Scientist: This site mixes greasy side chains with charged ones, across both strands and loops. How does a binder cover the first kind without stranding the second away from water? The target is the beta-barrel protein YwiB: MPDKRSVTVSFQSWQQEGAQQSILSGELYKLRSGWTLIYREPPDENGIETINTLFVHENEIRLRRRGTIFLEQSFREGATLPGKMETPYGSHDVEALTSLLEIELSDSGGVIEWKYDLLMQDQEVGSFHVRLDIQEEQAG

The starting binder is a nanobody, numbered sequentially along its chain rather than by an antibody scheme: QLQLVESGGGLVQAGGSLRLSCTASGSAIAMGWFRQGPGKEREFVAGINLSDGSTYYVDSVKGRFTISRDNAKNTLYLQMNSLKSEDTAVYYCDALAAKFGIYEYWGKGTRVTVSS

Structure prediction before any mutation:
Amino acid sequence: MPDKRSVTVSFQSWQQEGAQQSILSGELYKLRSGWTLIYREPPDENGIETINTLFVHENEIRLRRRGTIFLEQSFREGATLPGKMETPYGSHDVEALTSLLEIELSDSGGVIEWKYDLLMQDQEVGSFHVRLDIQEEQAG
Amino acid sequence: QLQLVESGGGLVQAGGSLRLSCTASGSAIAMGWFRQGPGKEREFVAGINLSDGSTYYVDSVKGRFTISRDNAKNTLYLQMNSLKSEDTAVYYCDALAAKFGIYEYWGKGTRVTVSS
Repeated sequence: MPDKRSVTVSFQSWQQEGAQQSILSGELYKLRSGWTLIYREPPDENGIETINTLFVHENEIRLRRRGTIFLEQSFREGATLPGKMETPYGSHDVEALTSLLEIELSDSGGVIEWKYDLLMQDQEVGSFHVRLDIQEEQAG
Repeated sequence: QLQLVESGGGLVQAGGSLRLSCTASGSAIAMGWFRQGPGKEREFVAGINLSDGSTYYVDSVKGRFTISRDNAKNTLYLQMNSLKSEDTAVYYCDALAAKFGIYEYWGKGTRVTVSS
């Protein structure tokens, strides 16, 4: 059976002139060769919740993001990796150029931080900087 | 906060034309139009990827509707020609924007009624 832990995820994201922070609930699963983190983002302006599944390996993460859009994208520092995005406008091939990826996890949590540019049909569609601080929830 | 304001709806005879407009308050990576007819679910009509200009249309409007944009006015257009009664719907502008993630925004809609 998978080793499952309830966690609190401090989600931080940055853009040029500001940052956002959220405290999210999640689950951390220990696997033979890494971890899986599941966490929920706050609802968007239309009230739609986004569920993130993050597959974590030594030097690579793969994000599966499900909500109004679907995104499946791998990240490795210094690499441009393919991904897929599904939007109300159709399916799109995407790529992520990752400039930073730091992973420091143990069974009780840790930190995942990455920066990337997302490309669609060779055009930059956004730049992202995300940090997750993951802490095992303690029974009261 | 991306805001979308639609205009250009109205009453038109079958075979006629209308142009819908949607003005965005900020940058988007994709924009498009959905519609909801009486007693129907909301459906995709047309979209545009603003990074490369690629356009997408539902089959029922191909050859009749044209999506375009004016970057200087930050405005999306839907030119609707050869209108049919089945095009009667509330038309909604939709946008995807990259701000702390990729998020979807909707306008309040503009009503199009096609009469025979």

Colleague: That depends on the fit of individual side chains, so each candidate is compared with the incumbent, the best design so far. All structures and outcomes here are computed, and none is measured.

Scientist: What's the binding verdict on changing the binder's N to H at position 49, F to L at position 100 and I to P at position 102?

Colleague: Unfavorable: weaker predicted binding. Position 49 is in CDR2, the second binding loop, and the others are in CDR3. Neither this candidate nor the start can be placed reliably on the target, so contacts offer no explanation. Proline restricts the backbone and leucine gives up an aromatic ring, but no single change can be blamed.

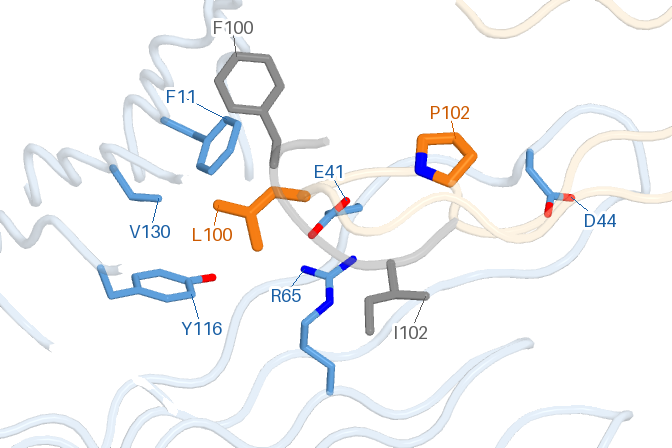
F to L at position 100 and I to P at position 102, with the old binder overlaid on the new pose, old side chains gray, new ones orange, and target residues including F11, E41 and R65 blue. Dashes in these pictures mark polar contacts in a single prediction; the text counts only contacts that most of the models share.

Scientist: Would Y to N at position 105 bind less well than the incumbent?

Colleague: Yes, less well, by prediction. A large aromatic at the end of CDR3 becomes a small amide. The ring might support the loop, but without a dependable pose that is conjecture.

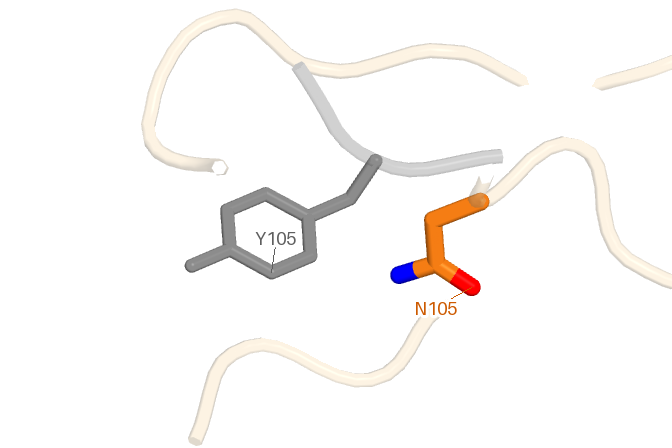
Y to N at position 105, with the old binder overlaid on the new pose and no target residue near enough to draw.

Scientist: How do you rate S to T at position 51, D to Y at position 94 and Y to R at position 105 for affinity?

Colleague: Negative, the prediction says. These alter CDR2 and both ends of CDR3, removing a negative charge and adding a positive one. The binding geometry remains uncertain, and their effects cannot be separated.

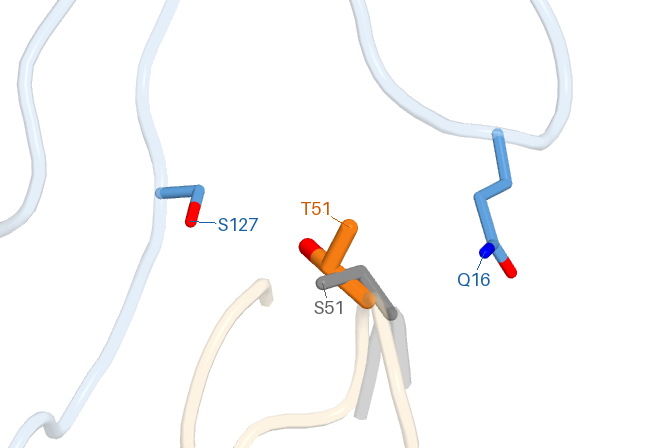
S to T at position 51, with the old binder overlaid on the new pose, near target Q16 and S127.

Scientist: What does F to Y at position 100 do to affinity?

Colleague: It leaves predicted affinity about where it is, so the start stays. Tyrosine keeps the ring and adds a hydroxyl, which seems tolerated, although neither pose is firm enough to say why.

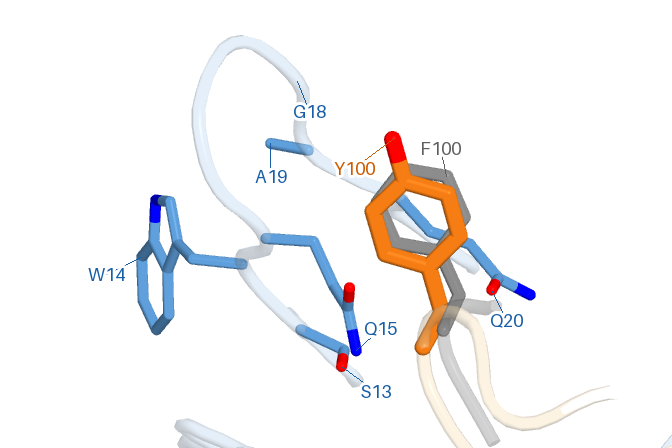
F to Y at position 100, beside target S13, W14, Q15 and Q20.

Scientist: What's the verdict on F to G at position 100?

Colleague: Unfavorable: binding is expected to weaken. Glycine removes the side chain and loosens the backbone. There are no trustworthy contacts to compare, but the contrast with tyrosine suggests that the ring is useful.

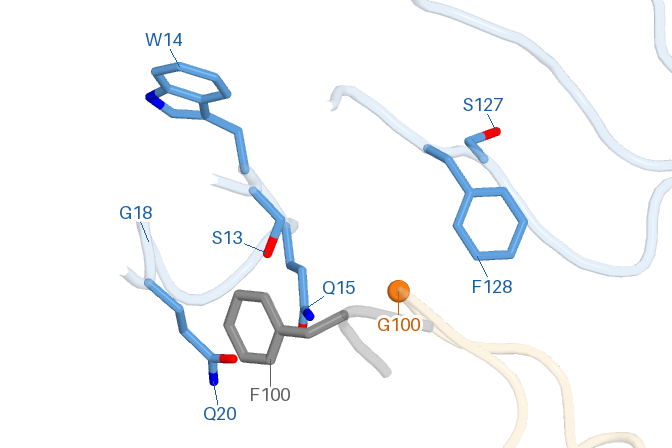
F to G at position 100, beside target S13, W14, Q15 and F128.

Scientist: Would L to E at position 96 bind less well than the incumbent?

Colleague: Yes, modelled binding is weaker. This puts a carboxylate in place of a hydrocarbon in CDR3. Burying that charge would be costly, though the uncertain poses cannot establish that it is buried.

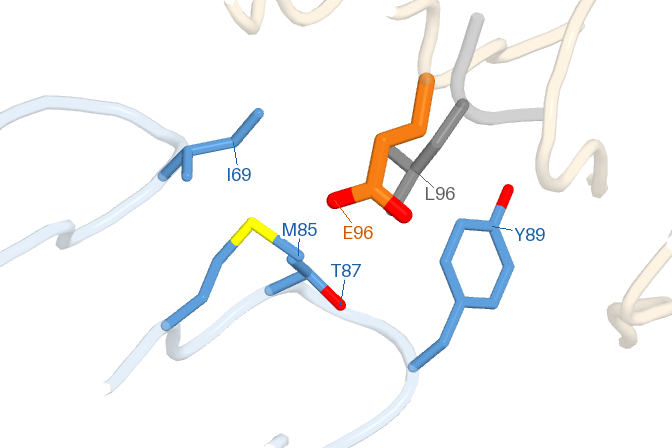
L to E at position 96, near target I69, M85, T87 and Y89.

Scientist: Is I to D at position 102 positive, negative or null for affinity?

Colleague: Negative, as computed. Another greasy CDR3 side chain becomes an acid. I would infer a preference for something nonpolar here, without a settled pose to confirm it.

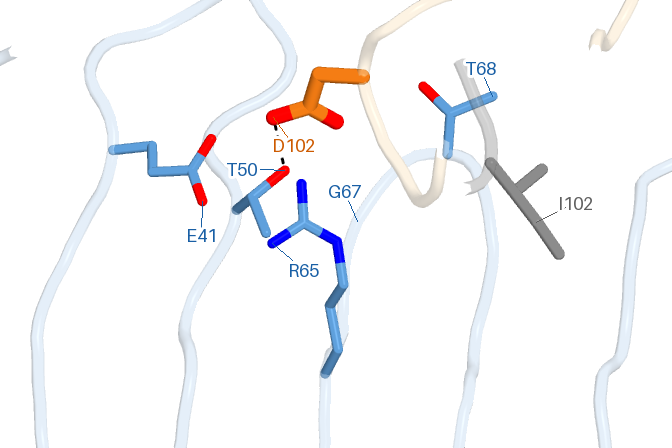
I to D at position 102, with the old binder overlaid on the new pose, near target E41, R65 and T68.

Scientist: What does A to N at position 98 do?

Colleague: Predicted affinity hardly moves, and the start remains the incumbent. This CDR3 position appears to accept a somewhat larger, polar side chain, but its partners are unresolved in both designs.

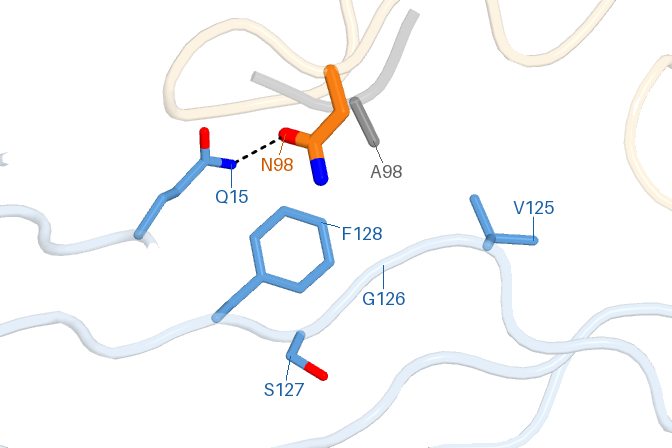
A to N at position 98, near target Q15, V125 and F128.

Scientist: What's the binding verdict on L to V at position 96?

Colleague: Favorable: stronger predicted binding, making this the incumbent. The binder now takes a well-defined pose, with its V96 against target I69 and T87. Valine is still nonpolar, but shorter and branched closer to the backbone. It may fit where leucine crowds, or steady the loop, without the charge that glutamate brings.

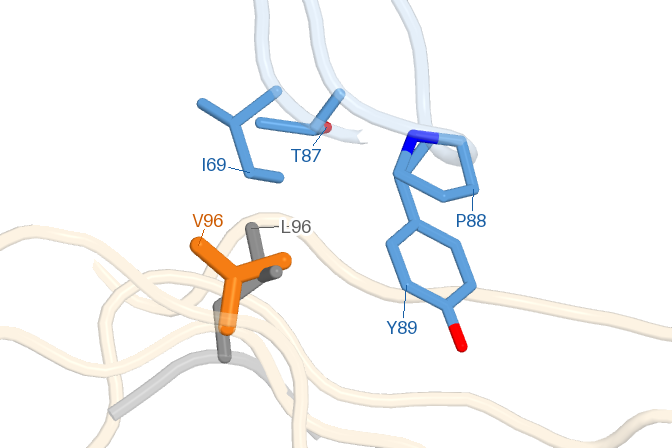
L to V at position 96, beside target I69, T87, P88 and Y89.

Scientist: With V96 carried forward, would D to S at position 94, K to T at position 99 and I to L at position 102 weaken binding?

Colleague: Yes, the predicted loss is large. In the incumbent, binder D94 touches and hydrogen-bonds to target Y89, and binder K99 forms a salt bridge with target E17. Binder I102 rests against target M85, L118 and F128, with a backbone hydrogen bond to target R65. The candidate has no reliable pose, and disturbing any of these interactions could be responsible.

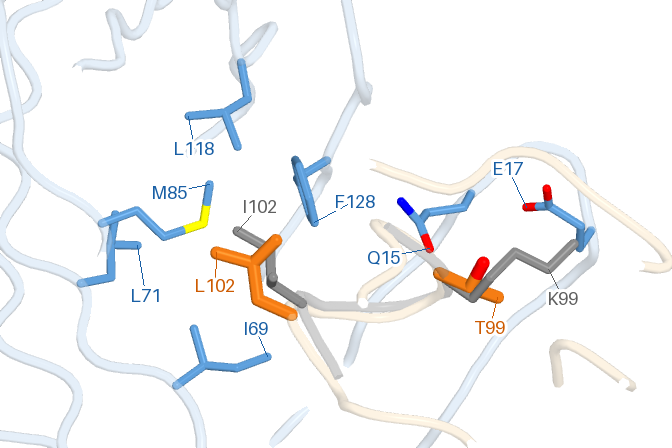
I to L at position 102 and K to T at position 99, near target E17, M85, L118 and F128.

Scientist: How do you rate D to Y at position 94 alone?

Colleague: Strongly negative for predicted affinity. The aspartate that bonds to target Y89 is gone, and the pose becomes uncertain. This isolates position 94 as sensitive, though the cause could be the missing carboxylate, the added bulk or both.

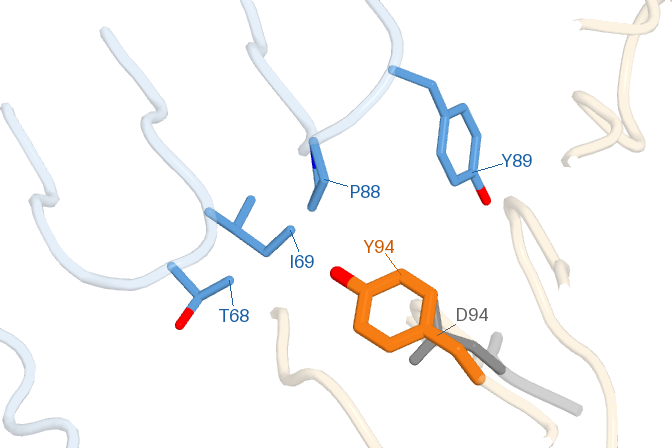
D to Y at position 94, near target T68, I69, P88 and Y89.

Scientist: What happens to affinity with K to F at position 99, F to N at position 100 and I to L at position 102?

Colleague: It is predicted to fall. The incumbent's F100 lies along target S13 to Q15 and E17 to Q20, with a backbone hydrogen bond to Q15. Asparagine probably covers less of that surface, phenylalanine cannot replace the salt bridge to target E17, and leucine reshapes the side chain facing target M85, L118 and F128. No clear pose remains, and the blame cannot be divided.

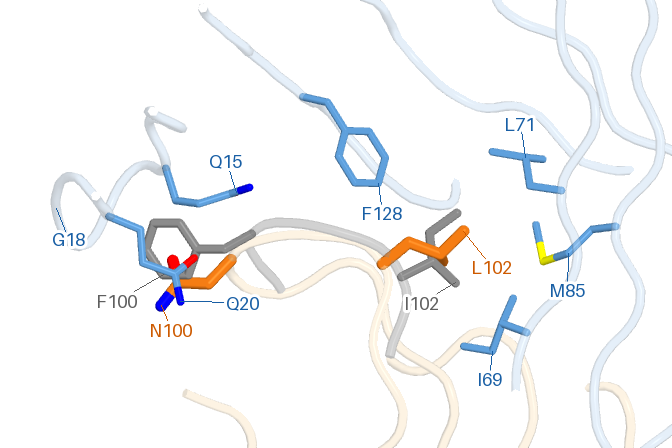
F to N at position 100 and I to L at position 102, near target Q15, Q20, M85 and F128.

Scientist: What's the verdict on G to V at position 47, S to L at position 51 and D to A at position 94?

Colleague: Unfavorable: far weaker predicted binding. In the incumbent, binder G47, at the edge of CDR2, only grazes target Y89, and binder S51 lies against target M120. The candidate cannot be placed with confidence. Losing binder D94's hydrogen bond is a plausible cause, but either enlarged side chain might also interfere.

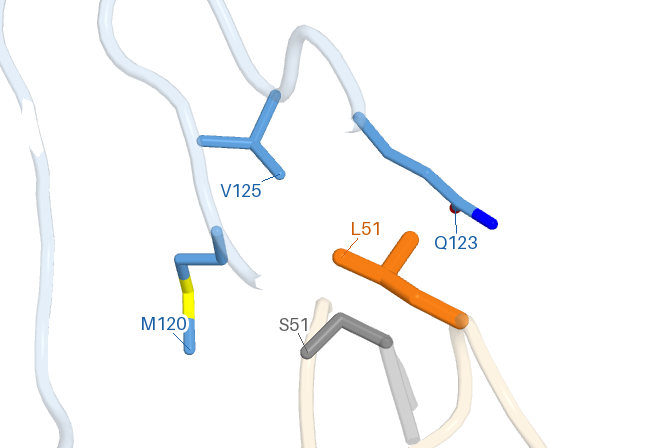
S to L at position 51, near target M120, Q123 and V125.

Scientist: Would G to F at position 101 bind less well than the incumbent?

Colleague: No, about as well in the model, so glycine stays. This CDR3 glycine just brushes target F128, whereas phenylalanine reaches target F11, L63, R65 and V130. Meanwhile, binder Y103 trades its hydrogen bond to target E41 for one to Q20. There is room for a ring, but the rearrangement may offset the extra packing.

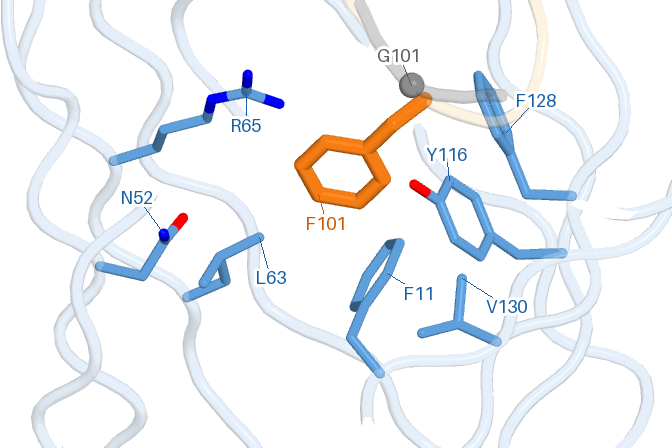
G to F at position 101, beside target F11, L63, R65 and V130.

Scientist: How do you rate A to N at position 30?

Colleague: Strongly positive for predicted affinity, and this becomes the incumbent. In CDR1, asparagine keeps alanine's contact with target Y89 and adds a hydrogen bond to target T87. Binder I102 also gains contact with target I69. The amide supplies a polar partner that a methyl group cannot, which may seat the binder more snugly.

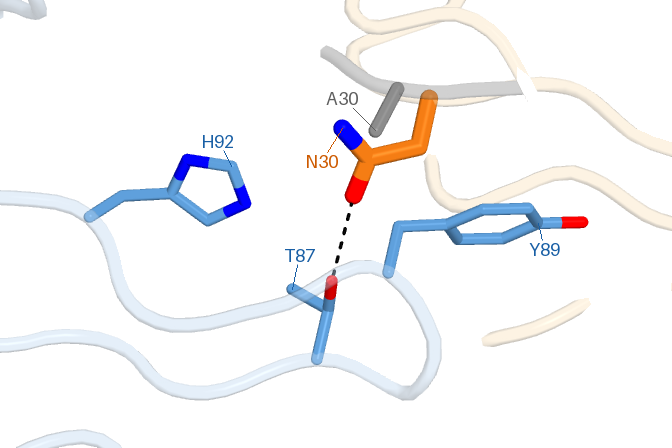
A to N at position 30, beside target T87, Y89 and H92.

Scientist: Starting from that design, what do N to F at position 30, L to F at position 50 and S to V at position 51 do to affinity?

Colleague: They raise it, by prediction, and all three are carried forward. Binder F30 gives up the bond to target T87 but spreads across target Y89, H92 and M120. Where serine only skims target M120 and Q123, binder V51 presses against both and Q121, with a backbone hydrogen bond to Q123. Position 50 makes no consistent target contact either way.

Elsewhere, binder I29 leaves target M85, and binder R42 and A98 lose hydrogen bonds to target N46 and Q15 respectively. Better nonpolar coverage around target M120 may outweigh those losses, but no change can be credited alone.

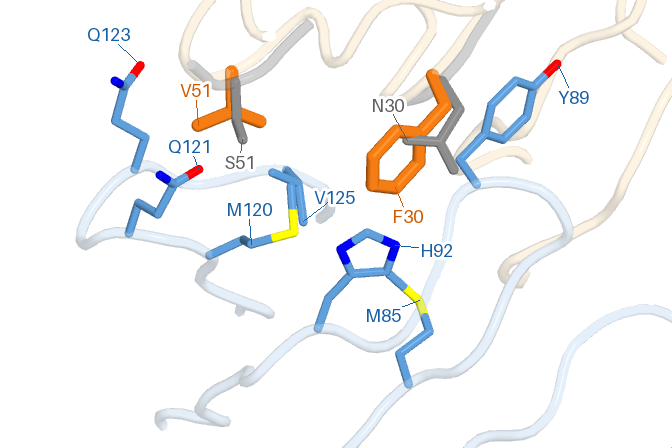
N to F at position 30 and S to V at position 51, beside target Y89, H92, M120, Q121 and Q123.

Scientist: What's the binding verdict on F to A at position 30, D to A at position 94 and E to L at position 104?

Colleague: Unfavorable: weaker computed binding. Binder A30 keeps target Y89 but loses H92 and M120. Binder A94 retains only the backbone hydrogen bond to target Y89, and position 104, in CDR3, keeps target T68 but loses P88. Binder I102 also leaves target I69. New contacts from binder F34 to target Y89 and binder W106 to target E45 apparently do not compensate.

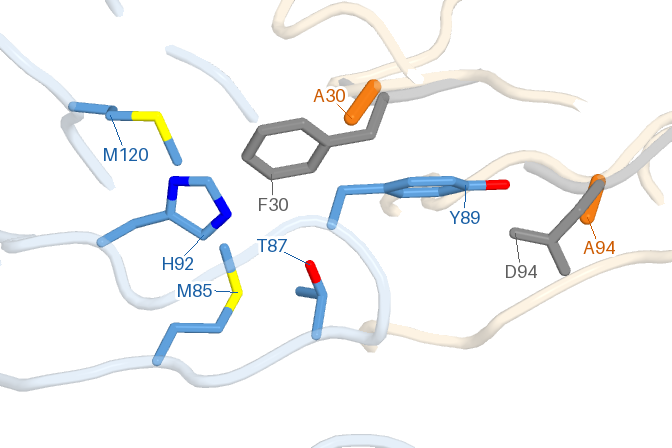
F to A at position 30 and D to A at position 94, near target T87, Y89, H92 and M120.

Scientist: Would G to W at position 101 bind less well than the incumbent?

Colleague: No, it is expected to bind about as well, and the incumbent stands. Glycine's light touch on target F128 becomes broad contact with target F11, L63, R65, Y116, F128 and V130. Binder K99 and F100 gain backbone hydrogen bonds to target Q15 and S13 respectively. However, binder I102 loses target I69, and binder Y103 again switches from target E41 to Q20. As with phenylalanine, filling this space seems to cost about what it gains.

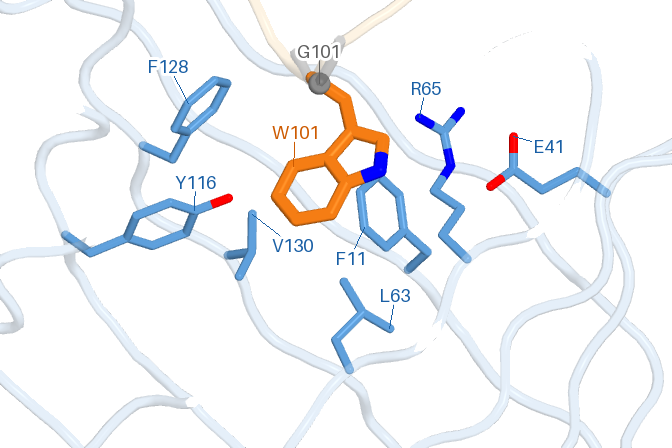
G to W at position 101, beside target F11, L63, R65, Y116, F128 and V130.

Scientist: Which design is best overall?

Colleague: The one carrying F30, F50, V51 and V96. Its predicted binding is far better than the start's, with a confidently modelled interface. Its sequence is: QLQLVESGGGLVQAGGSLRLSCTASGSAIFMGWFRQGPGKEREFVAGINFVDGSTYYVDSVKGRFTISRDNAKNTLYLQMNSLKSEDTAVYYCDAVAAKFGIYEYWGKGTRVTVSS

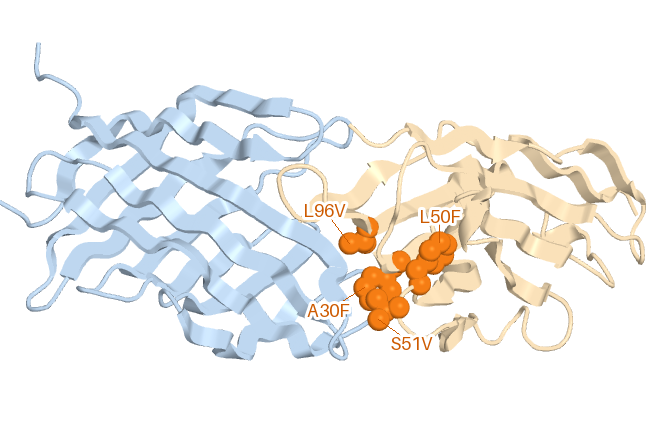
The whole final complex, with the target pale blue, the binder pale orange and side chains that differ from the start as orange spheres.

Scientist: So what does this target want from a binder?

Colleague: The predictions favor surrounding target Y89, with aspartate at binder position 94 to hydrogen-bond to it and a compact valine at 96 beside it. Binder position 30 can offer an amide to target T87 or, alongside F50 and V51, a ring that joins V51 in covering target M120.

In CDR3, they favor an aromatic at 100 and isoleucine at 102, against the target's greasy I69, M85, L118 and F128. Binder K99 and Y103 give target E17 and E41 polar partners, though neither contribution is isolated.

They argue against acids at binder positions 96 and 102, removing the rings at 100 and 105, and replacing D94. Large rings at 101 add contact without improving predicted binding, so glycine is enough there.